# Reading a minibinder interface on a DHH phosphoesterase

The target, a DHH family phosphoesterase from Staphylococcus aureus: QFLFNNTSEQTMEIARKLIGHDIEHNALLNKMMEKEPKMLPFQGYVLQHFELMDDGFCQGKITEDVLEQFGIQPNEASQFVNTIADIKGLKIWVFAVDEGSEIRCRLRSKGQLMINDIAQDFGGGGQPNAAGVSVNSWDEFEQLAKALRTKLN

The starting binder, 88 residues long: SGEQEERDRKAFENLDKFLDARLKFMIELVKEGPEGKSSKDFKDFEKLMYGKMEAVLKYVNEGDKKLVRKLLEAFYKNFMNLLKKRFF

Predicted starting complex, target first:
């Protein structure tokens, strides 16, 4: 007796495996993105101290003493770049964190405003709407911010 | 049959590779952030994933290839939408 060509059985098992792994991958992503409780007061600081300009540029500057105050390691601060992303009228924003030896700037933009060319000019790089730059001082940060704002003319 | 069992084994072996590639990219993106990957990196990942879809489909039973392609594409596209919402 021939085995039936049970294509639905193979297909159902493929679908089951896809669904199961999608659930597992989403659960892992959520766990990897969980915040320790100390992160919430720090996020509150970011929400209170952003600097919104009238041209649609916004910046959040985090000094080394702020990191120490909240017990935040520099690499932990990176998850807060989009804390200020939902501001109405926002076009470009920068989250800058003083890590001691350098200031790590995470750059974002909306739509067709591409900022990775500016990042490359300052020795950084990334995506058109999501780039990174390390600068050596807050003075250099101000030069970076000025360059980014030329995109908004 | 033994031939069908071998086809199933190869289909699921390739499905595992497809799933692993998606998981690896997700983990890398969480670790590095979107600024750590270029536009070319995203294009290369898309090409890789469609190639792995074709590898799975090669051993999917002929009558179901269209449906399974839709399942694999939906799985990939939902992942890309998740990345867009979480990281951009």
């Amino acid at each position: 007796q021939f085995l039936f060509n049970n294509t639905s059985e193979q297909t159902m098992e493929i679908a089951r495996k896809l669904i199961g792994h999608d659930i597992e991958h989403n659960a892992l992503l959520n766990k990897m993105m969980e915040k320790e409780p100390k992160m919430l007061p720090f996020q509150g600081y970011v929400l209170q101290h952003f600097e919104l300009m009238d041209d649609g540029f916004c910046q959040g500057k985090i000094t080394e003493d702020v990191l120490e105050q909240f017990g935040i390691q520099p690499n932990e601060a990176s998850q807060f770049v989009n804390t200020i992303a939902d501001i109405k009228g926002l076009k470009i924003w920068v989250f800058a964190v003083d890590e001691g030896s350098e200031i790590r700037c995470r750059l974002r933009s909306k739509g067709q405003l591409m900022i990775n060319d500016i990042a490359q000019d300052f020795g950084g790089g990334g995506q058109p709407n999501a780039a990174g730059v390390s600068v050596n001082s807050w003075d250099e940060f101000e030069q970076l911010a000025k360059a980014l704002r030329t995109k908004l003319n | 049959s033994g031939e069908q069992e071998e086809r199933d084994r190869k289909a699921f072996e390739n499905l595992d590779k497809f799933l692993d590639a998606r998981l690896k990219f997700m983990i890398e993106l969480v670790k590095e952030g979107p600024e750590g990957k270029s536009s070319k990196d995203f294009k290369d990942f898309e090409k890789l994933m469609y190639g792995k879809m074709e590898a799975v489909l090669k051993y999917v039973n002929e009558g179901d290839k269209k449906l399974v392609r839709k399942l694999l594409e939906a799985f990939y596209k939902n992942f890309m939408n998740l990345l867009k919402k979480r990281f951009f």

The site has a helical stretch, from target T7 to M33, that mixes hydrophobic and polar side chains. Alongside it are strands bearing target R104, R106, R108, Q127 and A130 to G132. The binder lays helices 1 and 3 against the helical stretch, and the loop after helix 1 reaches the strands.

All structures and outcomes here are model predictions, and experiments might disagree. Each mutant is built on the running best and compared with it.

## 1. What does R22S do in helix 1?

Result: Predicted binding is about the same, so the starting design stays.

Arginine forms a salt bridge with target D22, whereas serine only grazes target H25. Binder F75 and F79 pick up packing on that histidine, which may offset the lost bridge and a few contacts lost elsewhere.

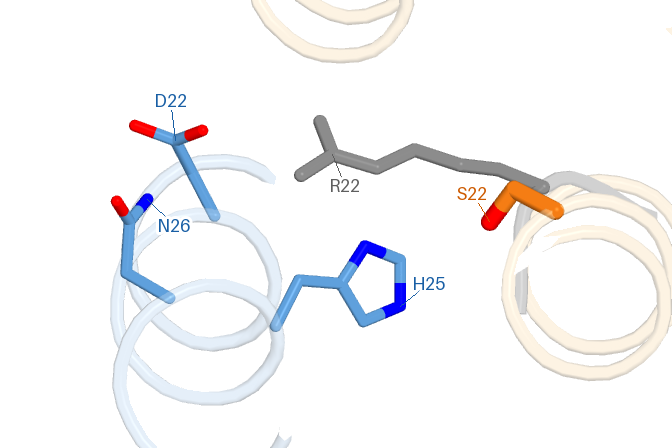
R22S near target D22, H25 and N26, with the old side chain in gray, the new one in orange and target residues in blue. In every panel, a dashed line is a polar contact in that particular model; the discussion ignores those that don't recur across predictions.

## 2. What about F12N, R22S, L23K and K37F together?

Result: Computed binding goes up, and all four substitutions enter the running best.

In helix 1, N12 trades packing on target E13 and I14 for a hydrogen bond to target K17. S22 now hydrogen-bonds to target H25, and K23 extends its packing from H25 to target L28, as lysine's long hydrocarbon stem allows. In the loop, F37 loses a backbone hydrogen bond to target Q127, though later models show it again.

Polar side chains plausibly suit this partly polar surface, but no single substitution can take the credit, and R22S alone was neutral.

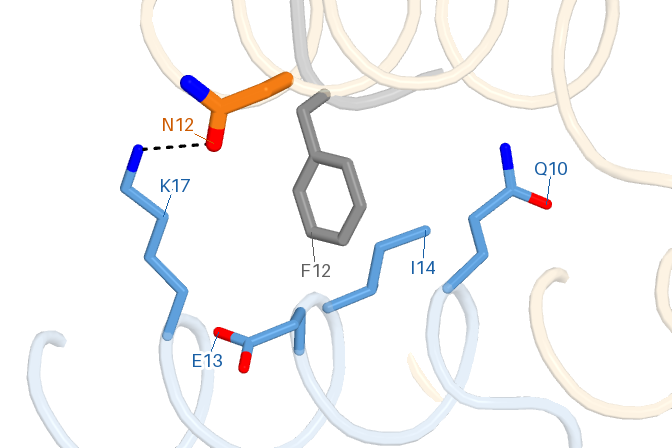
F12N beside target Q10, E13, I14 and K17.

## 3. How do L19A, L67I, L82R and F87W fare?

Result: The set is predicted to be harmless but no improvement, and is not kept.

In helix 1, A19 leaves target K17 but keeps target H21 and adds a backbone hydrogen bond to target H25. In helix 3, I67 loosens its contact with target T11, while R82 gives up target L29 for a salt bridge to target D22 and a hydrogen bond to target N26. W87 packs on target M33 but no longer on L29. Polar gains may be balancing lost packing.

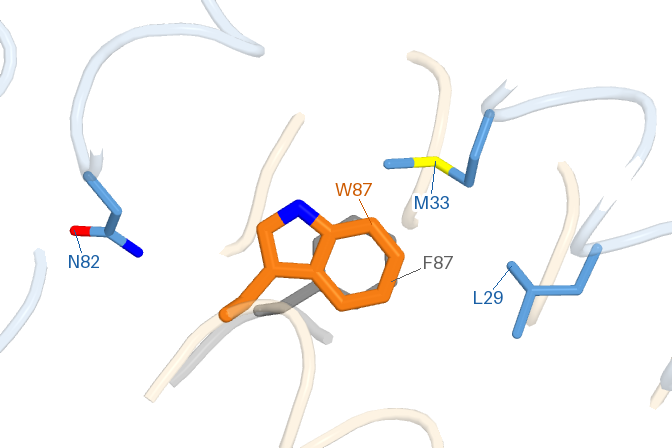
F87W near target L29, M33 and N82.

## 4. Does M53I in helix 2 matter?

Result: Computed binding holds steady, and M53 stays.

Neither side chain makes lasting contact with the target, so this hydrophobic swap has little at the interface to act on.

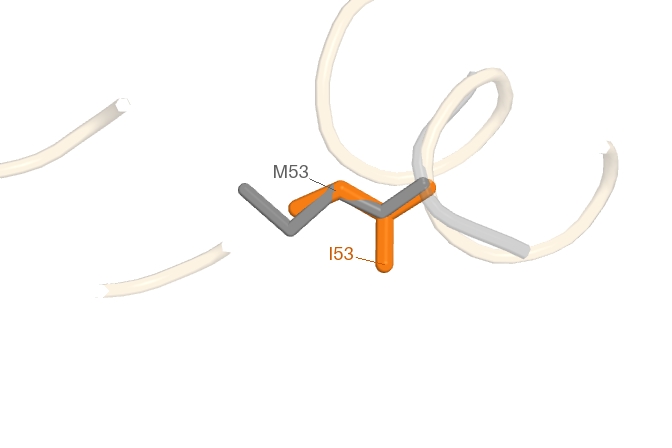
M53I, with no target residue close enough to draw.

## 5. What follows from Q4R, D16E, P34N and E35L?

Result: The predicted effect is negative, and the mutant is dropped.

In helix 1, position 4 stays peripheral and E16 preserves the salt bridge to target K17. The loop changes more. N34 loses proline's contacts with target Q127 and A130, and uncharged L35 cannot maintain glutamate's salt bridges to target R106 and R108. The loop is the likely cause, though this mutant cannot separate its substitutions.

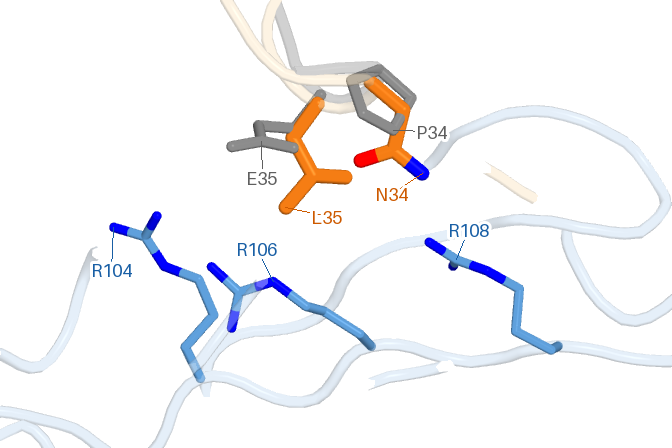
E35L and P34N near target R104, R106 and R108, with the old binder laid onto the new pose.

## 6. What happens with D16W in helix 1?

Result: Predicted binding is essentially unchanged, so D16 remains.

Tryptophan gives up the salt bridge to target K17 and packs on target H21 instead. Either the ring contact compensates or the bridge contributes little.

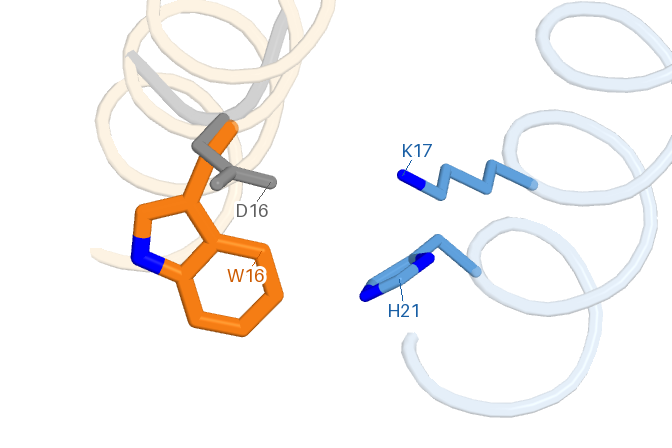
D16W beside target K17 and H21.

## 7. And L19Q, a turn further along?

Result: The predicted effect is neutral, and L19 is retained.

Leucine packs on target K17 and H21. Glutamine hydrogen-bonds to target H21 and E24 and packs on H21 and target H25, while binder N12 loses its bond to K17. New hydrogen bonds need not be a net gain, perhaps because polar groups must shed water to form them.

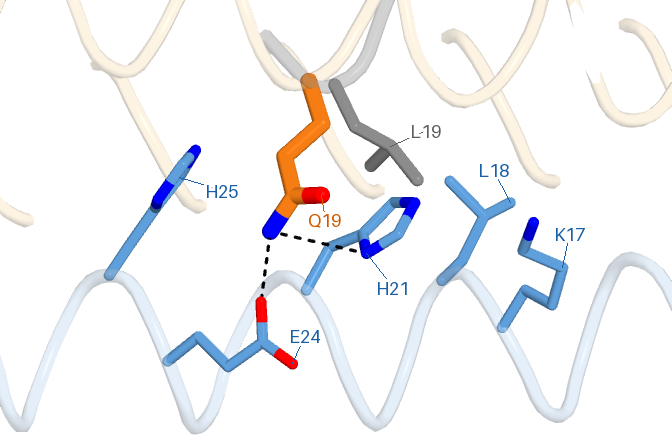
L19Q among target K17, L18, H21, E24 and H25.

## 8. What does F87L do at the end of helix 3?

Result: F87L is predicted to strengthen binding, and it joins the running best.

Both side chains pack on target L29 and M33. With leucine, neighboring binder F88 gains a backbone hydrogen bond to target N82, while binder V30 loses touch with M33. The smaller side chain may let the binder's tail settle better against the target. That would fit the lack of gain from mutant 3, which included the bulkier tryptophan.

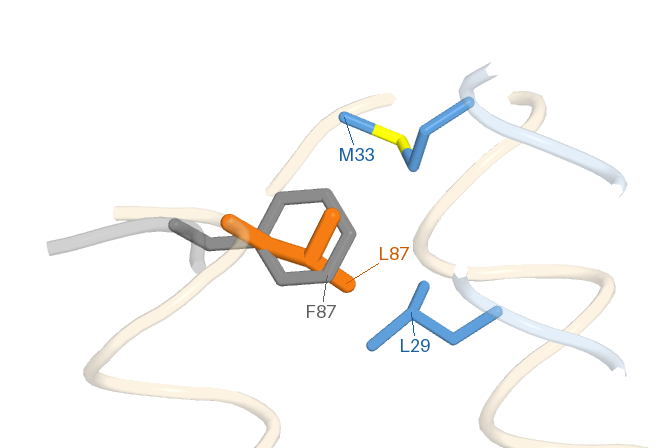
F87L against target L29 and M33.

## 9. How about R7K, Y59F, V60A and N61A?

Result: Computed binding hardly moves, and none is carried forward.

Position 7 in helix 1 and position 60 in the second loop only brush the target. F59, ending helix 2, and A61, in that loop, both keep their hydrogen bonds to target Q10, and A61 adds packing on target T7. Those bonds use the backbone, which probably explains why the side chains can change.

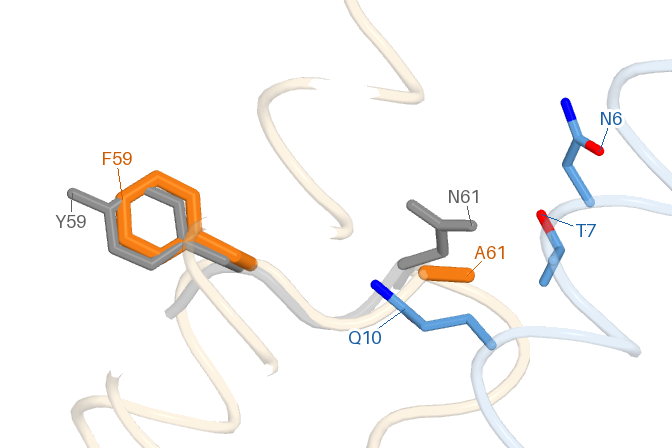
N61A and Y59F near target N6, T7 and Q10.

## 10. What comes of A11D, F42L, D64I and F75M?

Result: Predicted binding is far weaker, and the mutant is discarded.

The binder cannot be placed reliably, so only the old contacts offer clues. A11 in helix 1 skims target Q10, and F42 in helix 2 packs on target Q127. In helix 3, D64 hydrogen-bonds to target T11, which an isoleucine side chain cannot do, and F75 spans target L18, H21 and D22. Disturbing several supports at once may be too much, but the blame cannot be assigned.

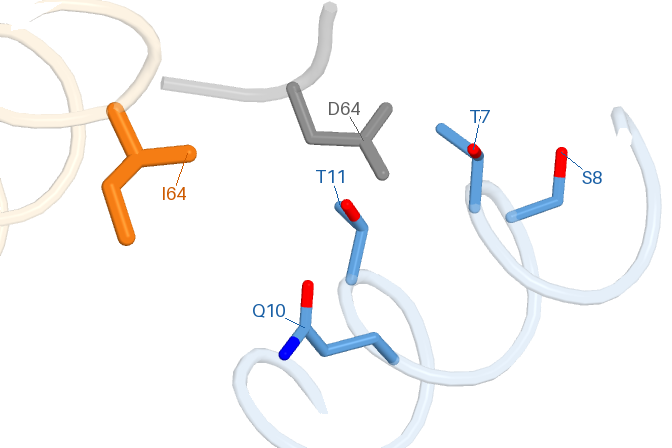
D64I near target T7, S8, Q10 and T11, with the mutant laid onto the earlier design's pose.

## 11. Does L82Q in helix 3 make a difference?

Result: It is predicted to be harmless, with no gain, so L82 stays.

Leucine packs on target N26 and L29, but glutamine merely brushes N26. Binder L87 also slips off L29. This packing appears dispensable on its own.

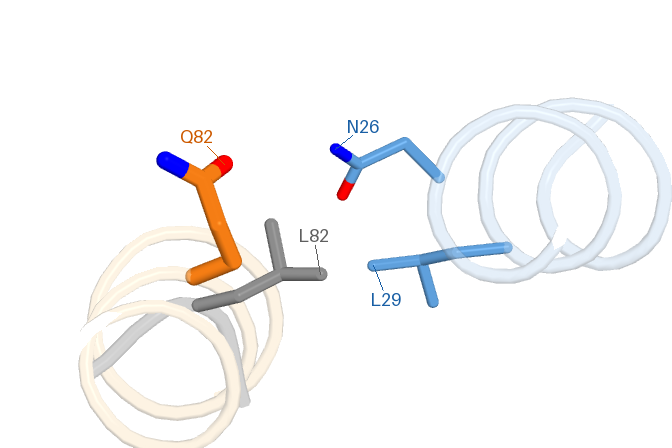
L82Q beside target N26 and L29.

## 12. What about N12R in helix 1?

Result: Predicted binding stays level, and N12 is kept.

A hydrogen bond to target K17 gives way to a salt bridge with target E13. With opposite charges close together on the target, this position seems able to use either partner.

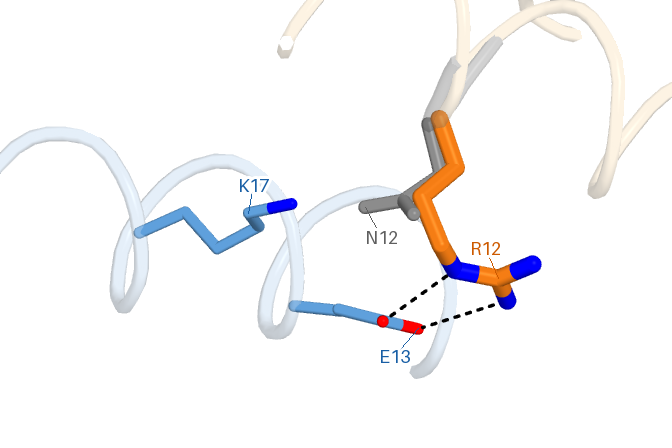
N12R near target E13 and K17.

## 13. What does E35Q do in the first loop?

Result: Computed binding goes down sharply, and E35 stays.

Glutamine is nearly the same shape as glutamate but has no charge. The salt bridges to target R106 and R108 vanish, as does packing on target A131 and G132, and Q35 ends up against target A85 and W93. Binder P34, F42 and F88 lose contacts too. This lone substitution suggests that the charge anchors the whole region, consistent with mutant 5.

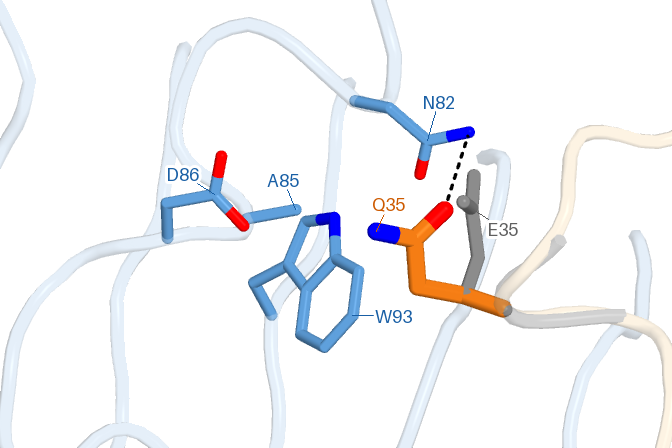
E35Q near target N82, A85, D86 and W93, with the old binder laid onto the new pose.

## 14. How do R7Q, F37Q, Y59T and L82Y fare?

Result: Together they are predicted to weaken binding, and are set aside.

Q7 still skims target Q10, Q37 keeps the backbone bond to target Q127, and Y82 still packs on target N26 and L29. T59 loses the backbone bond to Q10, and binder L87 leaves L29, though that also happened harmlessly in mutant 11. Losing the ring at 59 or 37 might matter, but the contacts do not settle it.

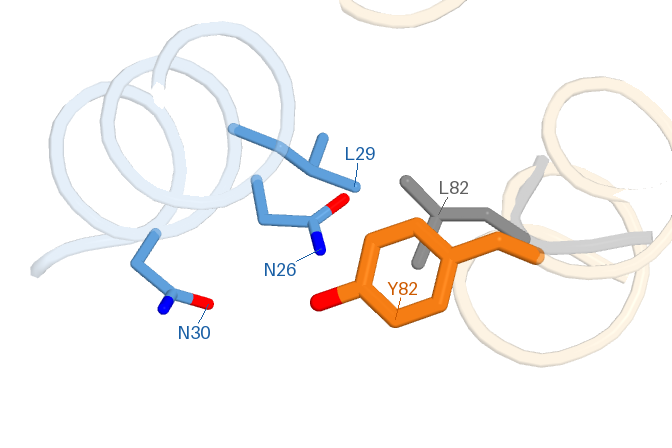
L82Y beside target N26, L29 and N30.

## 15. What happens with D64E in helix 3?

Result: The predicted effect is negligible, so D64 remains.

Glutamate keeps the packing on target T7 and the hydrogen bond to target T11, and adds one to the backbone of target S8. Either acid seems able to serve these polar groups.

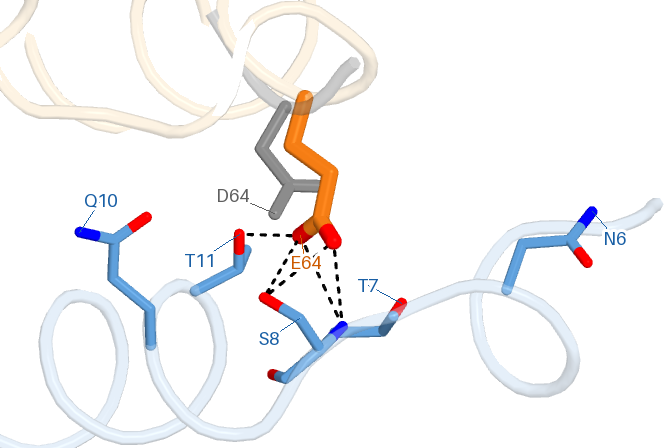
D64E among target N6, T7, S8, Q10 and T11.

## 16. And F79Y in the same helix?

Result: Computed binding is much as before, and F79 stays.

Both rings pack on target H25, and the added hydroxyl finds no target partner.

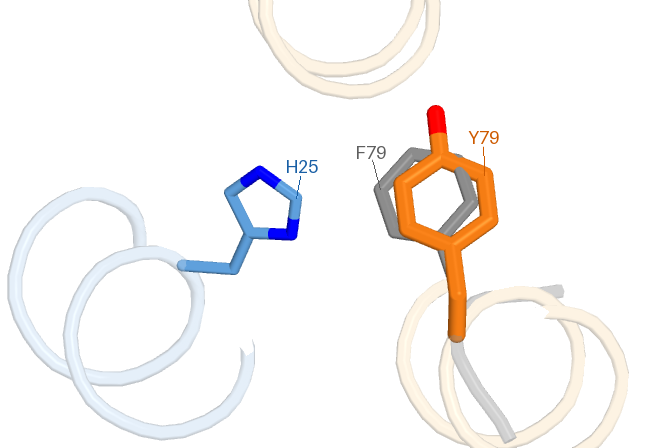
F79Y against target H25.

## 17. What follows from Q4E, I27K, E35D and F37Y?

Result: The predicted effect is strongly negative, and nothing is kept.

In helix 1, E4 drifts clear of the target, and K27 keeps target M32 but loses target L28. Y37 retains the backbone bond to target Q127. D35 stays charged, but bridges target R104 and R108 instead of R106 and R108. Aspartate's shorter reach may misplace the loop, or lysine may suit the hydrophobic patch poorly. Neither is tested alone.

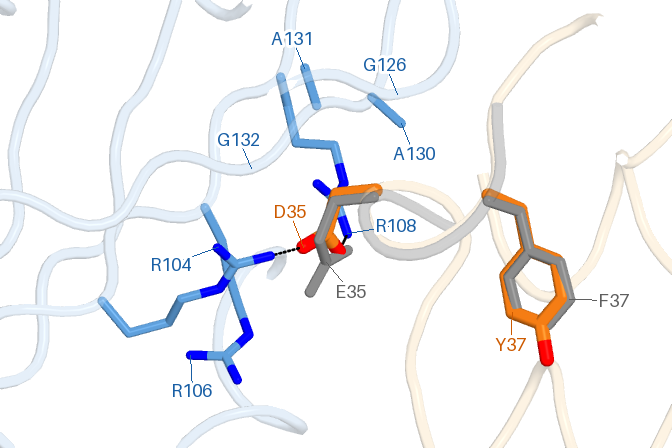
E35D and F37Y near target R104, R106, R108, G126 and A130 to G132.

## 18. Does L72M in helix 3 change anything?

Result: Predicted binding is neither stronger nor weaker, and L72 is retained.

Methionine makes only glancing contact with target L18, where leucine packs. Binder L15 and F75 also cover L18, which may cushion the change.

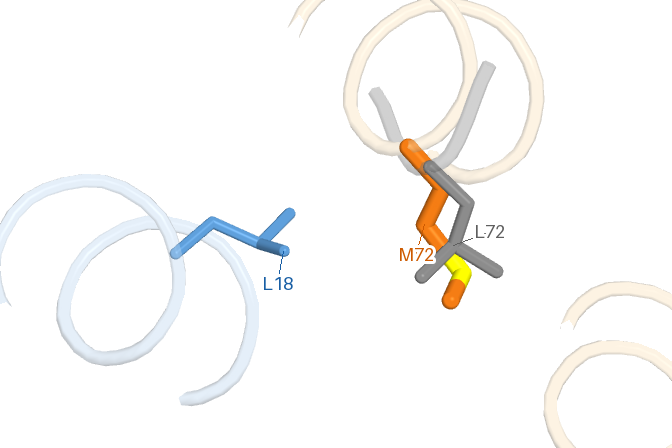
L72M beside target L18.

## What this target wants

The overall best is mutant 8, carrying F12N, R22S, L23K, K37F and F87L. Its modelled interface is confident, and its predicted binding is much stronger than the starting design's.

Its sequence: SGEQEERDRKANENLDKFLDASKKFMIELVKEGPEGFSSKDFKDFEKLMYGKMEAVLKYVNEGDKKLVRKLLEAFYKNFMNLLKKRLF

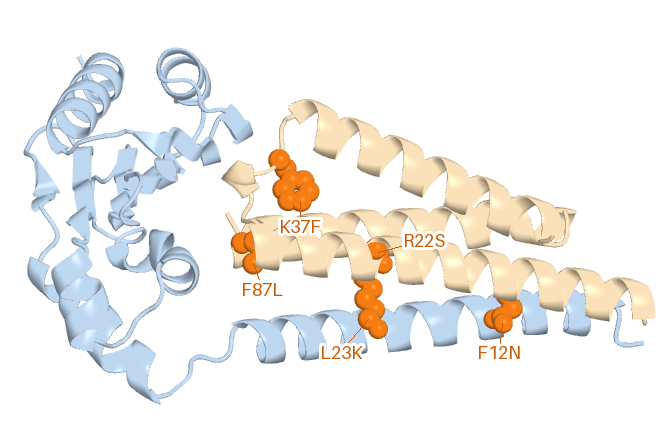
The final complex, with the target in pale blue, the binder in pale orange and side chains that differ from the start as orange spheres.

Above all, the predictions favor glutamate at binder position 35, paired with target R106 and R108. Every mutant that replaced it fared worse, even the one that kept the charge.

Along the target's helical stretch, they favor hydrophobic cover, with leucine preferred to phenylalanine at binder 87 against target L29 and M33. Binder L15, V68 and F75 cover target I14 and L18, and binder M26, I27 and V30 cover target L28 and M32, although none of these was tested alone.

At the polar contacts, either acid works at binder 64, and asparagine or arginine at 12. Binder positions 16, 19, 22 and 82 also tolerate quite different side chains. The predictions argue against neutralizing E35, against changing F42, D64 and F75 along with A11 as mutant 10 did, and against assuming that an extra hydrogen bond makes a better binder.